# Designing a minibinder against a HicB antitoxin

How can a small protein cover exposed hydrophobic side chains while also satisfying the charges around them? That is the problem posed by this site on a type II toxin-antitoxin system HicB family antitoxin from Eubacteriales Family XIII. Incertae Sedis.

Target sequence, possibly a single domain: MKYVYPAVLKKDDDGYFISFPDLQNCFTEGEDLSDAIAMAEDVLCLTLYNMEITGESIPEPSDIKEIQPKENETITLICCDTMEYRTYYNSKAVKKTVSIPEWMNEEATAKGINFSALLQESIAEKLGYKVSDNKK

Starting binder, 85 residues: MELDFRFDVTVTDDLREVEADADGARVRVHRSRDRLVVAARRRADSEDLLFLITIDPDGNVRARVYTADGEELPRADVNVTVTFV

Predicted complex (target, then binder):
Amino acid sequence: MKYVYPAVLKKDDDGYFISFPDLQNCFTEGEDLSDAIAMAEDVLCLTLYNMEITGESIPEPSDIKEIQPKENETITLICCDTMEYRTYYNSKAVKKTVSIPEWMNEEATAKGINFSALLQESIAEKLGYKVSDNKK
Amino acid sequence: MELDFRFDVTVTDDLREVEADADGARVRVHRSRDRLVVAARRRADSEDLLFLITIDPDGNVRARVYTADGEELPRADVNVTVTFV
């Protein structure tokens, strides 16, 4: 599911502190601006994902215009797609039995085609997602 | 003033997302980019404090404590211990 929430970036001597006014336990830090944005995306996605799986009520995002920054603060919008986040965490395989023409099986097998990988890639494309290939 | 906080955290093999209770606080442990992040919100006296501890790939530990408004407490006054069990 796709979300957009306002974040408050507070600059200090050695980086940024990031918090989300609408999400009390959603905060992090970054060494510089690009790092802070990436860290903010991660923690926002993690927080919203946990609310989704626990069935917790997800607060509506505040209007960015209603957030008044202090002198050392910048307000920005952070985007998150928890469906992409889910594909990273929920990588359990499920077995499916399929039938294909004999000639197709023989030729694909001879070429060393990985049927499972091809099927997953095709399904992910139809769903509008990219299959994670992050290996531990 | 010396602030001394301790968190006992149970972590799975996958450190990308772990949530644990420690001393009446909910502790979040996850990997973000190249760091292990340990974060908690805990009531102290009349206000909430926000705890952030990061451990980079070289093993450097960074610990910071903030007020709920994002004002960092003096680092010399803060002592945070995290135990992974």

All structures and outcomes here are computed rather than measured, so real binding may differ. Each mutant is made from, and compared with, the best binder so far, called the working design. Residues belong to the binder unless marked as the target's.

## 1. Arg28→Leu and Leu50→Phe

Do these mutations affect binding? They seem to: predicted binding weakens greatly.

Leu28 still touches target Leu46 but cannot make arginine's hydrogen bonds to the backbone of target Asn25 and Phe27. Phe50 keeps target Phe27 but loses Phe17. Either loss could matter.

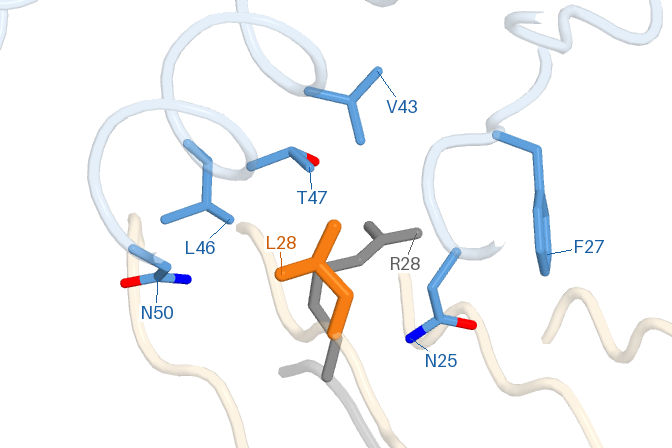
Arg28→Leu near target Asn25, Phe27 and Leu46, with the old side chain gray, the new orange and target residues blue. Only one of the repeated predictions is pictured each time, with dashes for its possible hydrogen bonds; the text follows the consensus of the predictions, so the two can differ.

## 2. Glu17→Asn and Glu71→Ser

How does this mutant compare with the working design? Its predicted affinity is a close match, and it is not kept.

Asn17 trades contact with target Leu46 and Tyr49 for a hydrogen bond to target Asn50. Ser71 replaces a salt bridge to target Lys10 with a hydrogen bond, perhaps an adequate substitute.

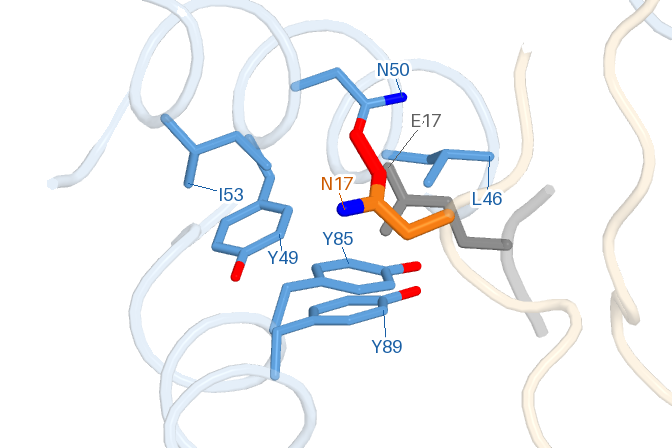
Glu17→Asn near target Leu46, Tyr49 and Asn50.

## 3. Arg16→Glu and Arg35→Asp

How does this pair fare? It fares far worse in the prediction.

Position 16 leaves target Tyr89, position 35 loses target Met39 and its salt bridge to target Asp35, and the binder shifts. Repulsion between the two aspartates is a plausible contributor.

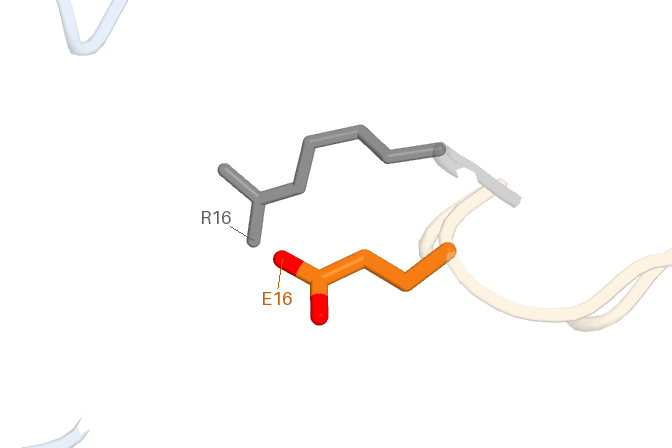
Arg16→Glu, with the old binder laid onto the new pose.

## 4. Ala40→Asp and Arg62→His

Is this a gain-of-binding mutant? No, it is predicted to lose affinity.

On strand 6, the shorter, mostly neutral histidine gives up arginine's salt bridges to target Asp14 and Glu29. Position 40 only grazes target Phe27 either way, although its new charge may also carry a cost.

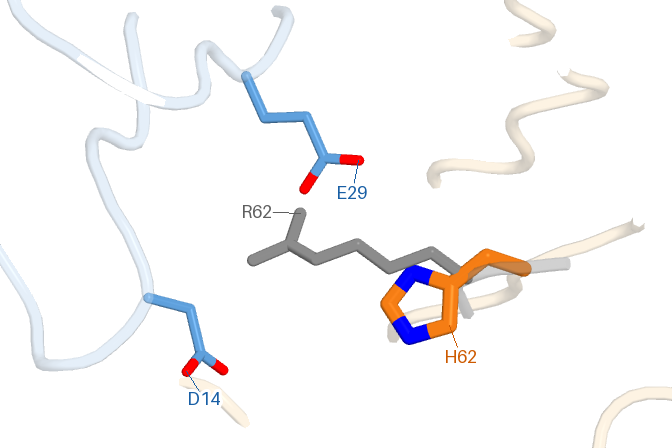
Arg62→His near target Asp14 and Glu29.

## 5. Arg16→Met and Glu17→Ser

Would you expect these mutations to loosen the binder's hold? No, the modelled hold is about the same, and the working design stays.

Both strand 2 replacements preserve some packing, Met16 against target Tyr89 and Ser17 against target Leu46. The original charges appear dispensable here.

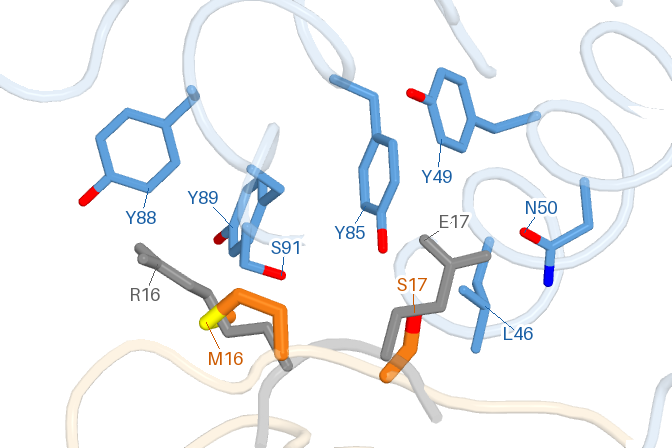
Arg16→Met and Glu17→Ser near target Leu46, Tyr49 and Tyr89.

## 6. Val29→Ala and Leu50→Gln

Does this pair alter binding? It seems to: predicted binding improves, and both mutations enter the working design.

Position 29 has no stable target contact before or after. Gln50 keeps target Phe27 but loses Phe17, while Arg28 gains packing against target Val43. These contacts do not clearly explain the improvement.

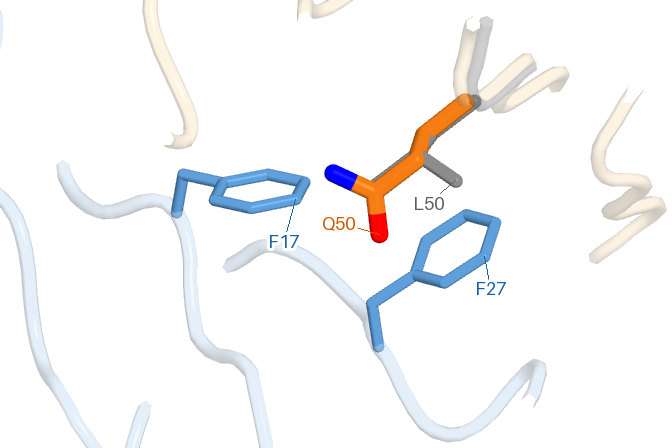
Leu50→Gln near target Phe17 and Phe27.

## 7. Leu52→Ala and Arg64→Lys

How does this mutant measure up to the working design? Its predicted affinity falls far short.

Leu52 on strand 5 covers target Phe27, Thr28 and Glu29, whereas alanine reaches only the last, and the binder shifts. Lys64 keeps the salt bridge to target Asp14 and adds one to Glu29, so lost hydrophobic bulk seems the likelier cause.

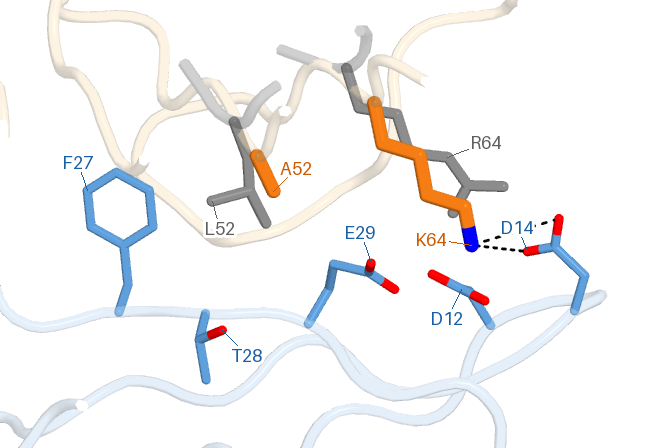
Leu52→Ala and Arg64→Lys near target Asp14, Phe27 and Glu29.

## 8. Arg33→Ser and Arg62→Ala

How does the binder fare with these mutations? It is predicted to fare far worse.

Loop residue 33 loses its salt bridge to target Asp35 and its packing against target Ala38 and Met39. Ala62 cannot pair with target Asp14. The binder shifts, suggesting that one or both arginines help position it.

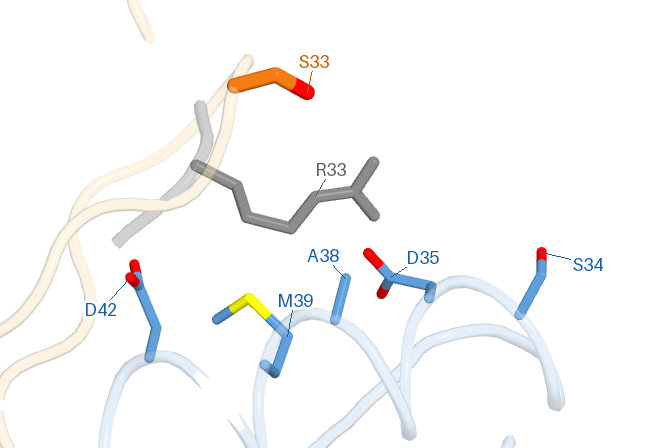
Arg33→Ser near target Asp35, Ala38 and Met39.

## 9. Arg33→Met and Gly70→Leu

Should this count as a gain in binding? No, the predicted loss is large.

Met33 preserves packing against target Ala38 and Met39 but lacks the charge to pair with target Asp35. Leu70 rests against target Phe17, which glycine only brushed. The missing charge may be responsible, or the loop may need glycine's flexibility.

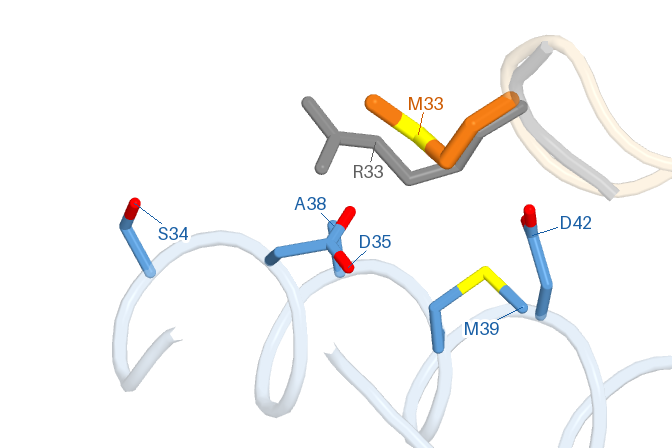
Arg33→Met near target Asp35, Ala38 and Met39.

## 10. Ala40→Leu and Gln50→Arg

Would this pair loosen the hold? Yes, the modelled hold loosens sharply.

Position 50 still lies against target Phe27, and position 40 still skims it. Arg28, however, loses its hydrogen bond to that residue's backbone, so the added bulk may act indirectly.

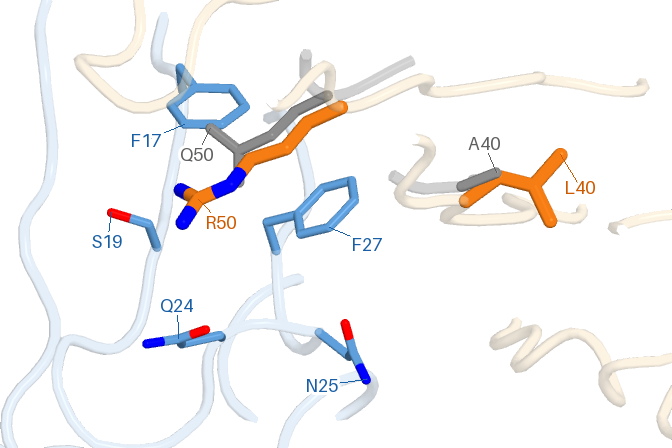
Ala40→Leu and Gln50→Arg near target Phe17, Asn25 and Phe27.

## 11. Phe51→Met and Glu71→Gly

Do these mutations make a difference? They seem to: predicted binding weakens.

Gly71 loses the packing and salt bridge with target Lys10. Serine kept a hydrogen bond there in mutant 2, suggesting that a polar partner helps. Position 51 hardly contacts the target either way, but methionine could affect the binder's fold.

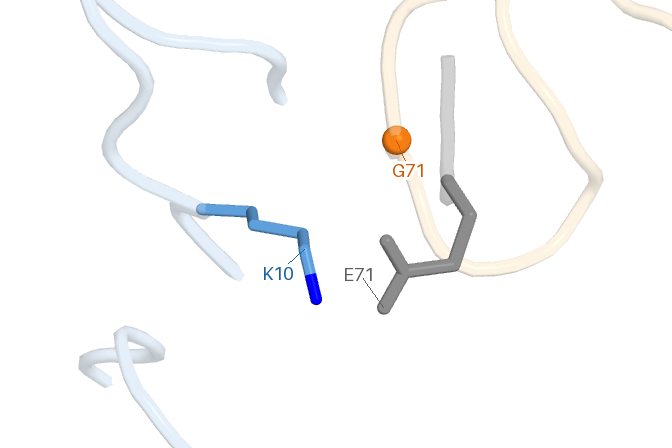
Glu71→Gly near target Lys10.

## 12. Glu17→Arg and Glu72→Arg

How does this mutant compare in affinity? It is predicted to outperform the working design, and both mutations are carried forward.

Glu72 places a negative charge near target Asp12, whereas Arg72 forms a salt bridge with target Asp14. Turning repulsion into attraction probably helps. Position 17 has no lasting contact before or after, though its contribution cannot be separated.

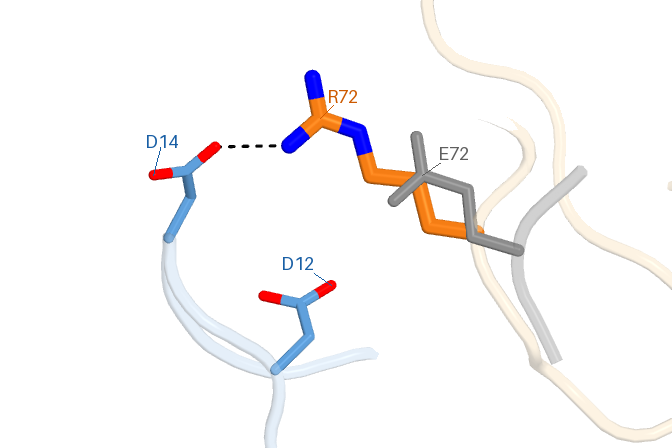
Glu72→Arg near target Asp12 and Asp14.

## 13. Phe51→Tyr and Asp69→Asn

How does this pair fare against the target? It fares about equally in the prediction and is not kept.

Tyr51, like phenylalanine, scarcely reaches target Phe27. Asn69 exchanges a salt bridge with target Lys70 for a hydrogen bond, which may be enough in this loop.

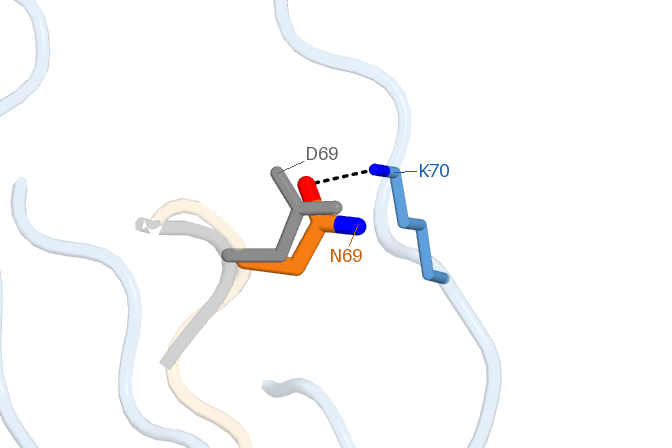
Asp69→Asn near target Lys70.

## 14. Ser32→Pro and Thr54→Ile

Does this mutant gain binding? No, predicted binding drops steeply.

Pro32 stays against target Met39 and Asp42 but loses serine's hydrogen bond to the aspartate. Proline may also distort strand 3, where Arg28 loses its contacts. Closer packing of Ile54 against target Glu29 evidently does not compensate.

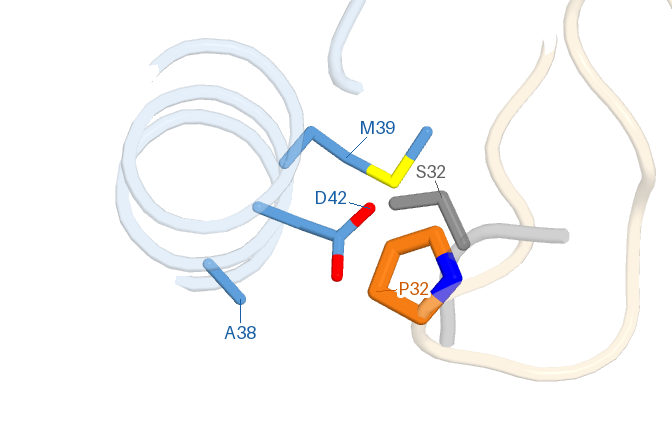
Ser32→Pro near target Ala38, Met39 and Asp42.

## 15. Arg28→Ile and Ser32→Ala

Would you expect a looser hold from this pair? Yes, the computed hold is much looser.

Both new side chains pack against the target, but the hydrogen bonds from Arg28 to the target Phe27 backbone and from Ser32 to target Asp42 disappear. Nonpolar contact seems a poor replacement.

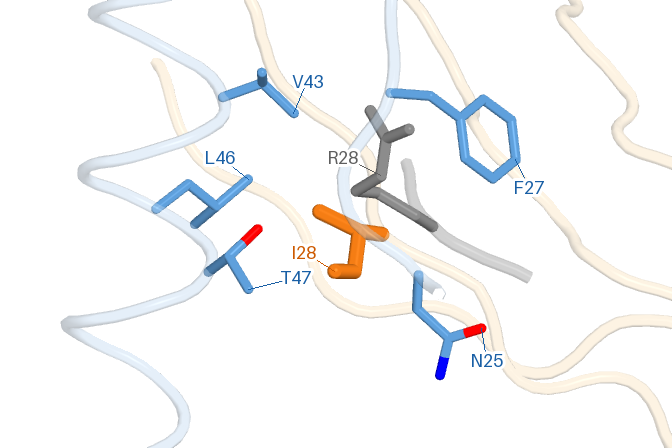
Arg28→Ile near target Asn25, Phe27, Leu46 and Thr47.

## 16. Thr12→Arg and Arg28→Ile

Does this combination affect binding? It seems to: predicted binding weakens.

Position 12 makes no consistent target contact in either form. Ile28 again lacks the bond to target Phe27 and only brushes target Val43 and Leu46. The milder decline hints that Ser32→Ala added to the loss in mutant 15, unless Arg12 helps indirectly.

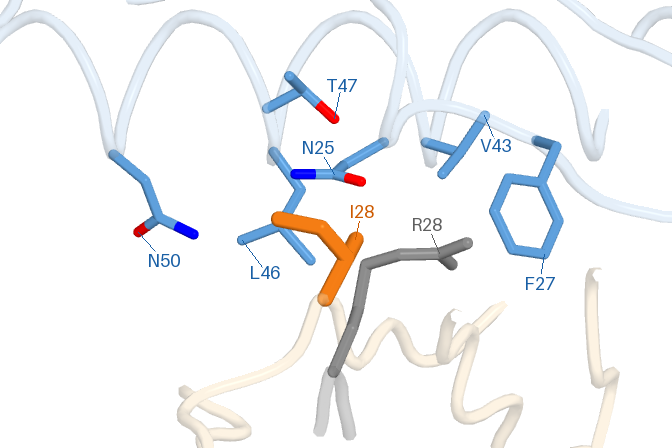
Arg28→Ile near target Phe27, Val43 and Leu46.

## 17. Arg16→Lys and Tyr66→Leu

How does this mutant compare with the working design? It falls short in predicted affinity.

Leu66 keeps contact with target Phe17 but has no hydroxyl to bond with target Glu29, and Leu52 also slips off target Phe17. Position 16 is marginal before and after, making the loss of tyrosine the likelier cause.

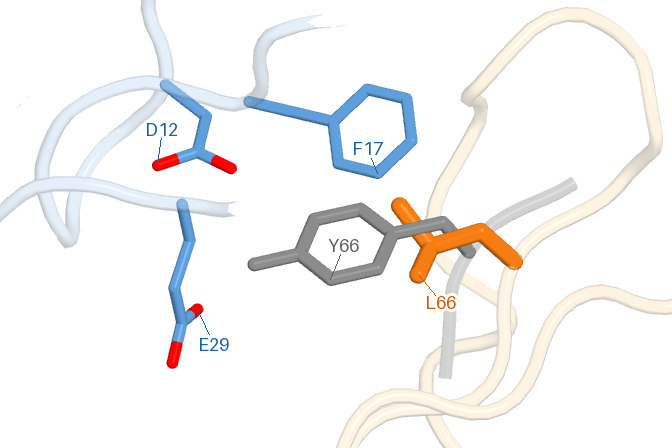
Tyr66→Leu near target Asp12, Phe17 and Glu29.

## What this target wants

The best design overall carries Glu17→Arg, Val29→Ala, Leu50→Gln and Glu72→Arg. It is predicted to bind better than the start, with a confidently modelled interface.

Final sequence: MELDFRFDVTVTDDLRRVEADADGARVRAHRSRDRLVVAARRRADSEDLQFLITIDPDGNVRARVYTADGERLPRADVNVTVTFV

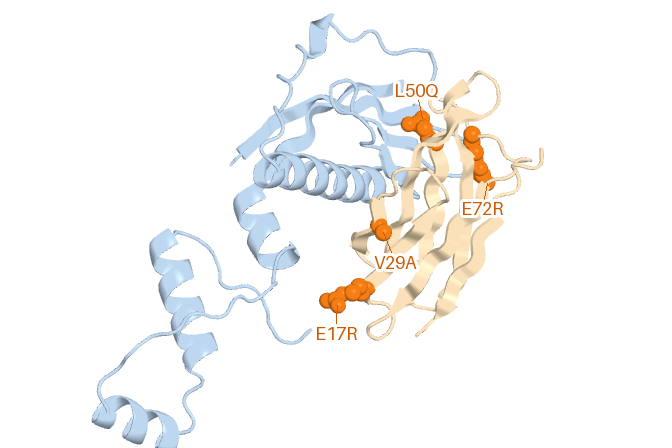
The final complex, with the target pale blue, the binder pale orange and side chains that differ from the start as orange spheres.

Because mutations came in pairs, individual roles are inferred. The predictions favor arginine at position 28, whose hydrogen bond to the target Phe27 backbone disappears in every large decline. Along the target helix, they favor a small hydrogen-bonding side chain at 32 for target Asp42, and arginines at 33 and 35 for target Asp35 and Met39.

Over target Phe17, Phe27 and Glu29, they favor leucine's bulk at 52 and tyrosine's ring and hydroxyl at 66, with glutamine accommodated at 50. Positive charges at 64 and 72, and probably 62, suit the acidic patch around target Asp14. Positions 69 and 71 accept acidic or neutral polar partners for the target's lysines, while 16 and 17 appear tolerant.

The predictions argue against placing acids beside the target's aspartates, crowding position 50, and trading hydrogen bonds or salt bridges for hydrophobic contact alone.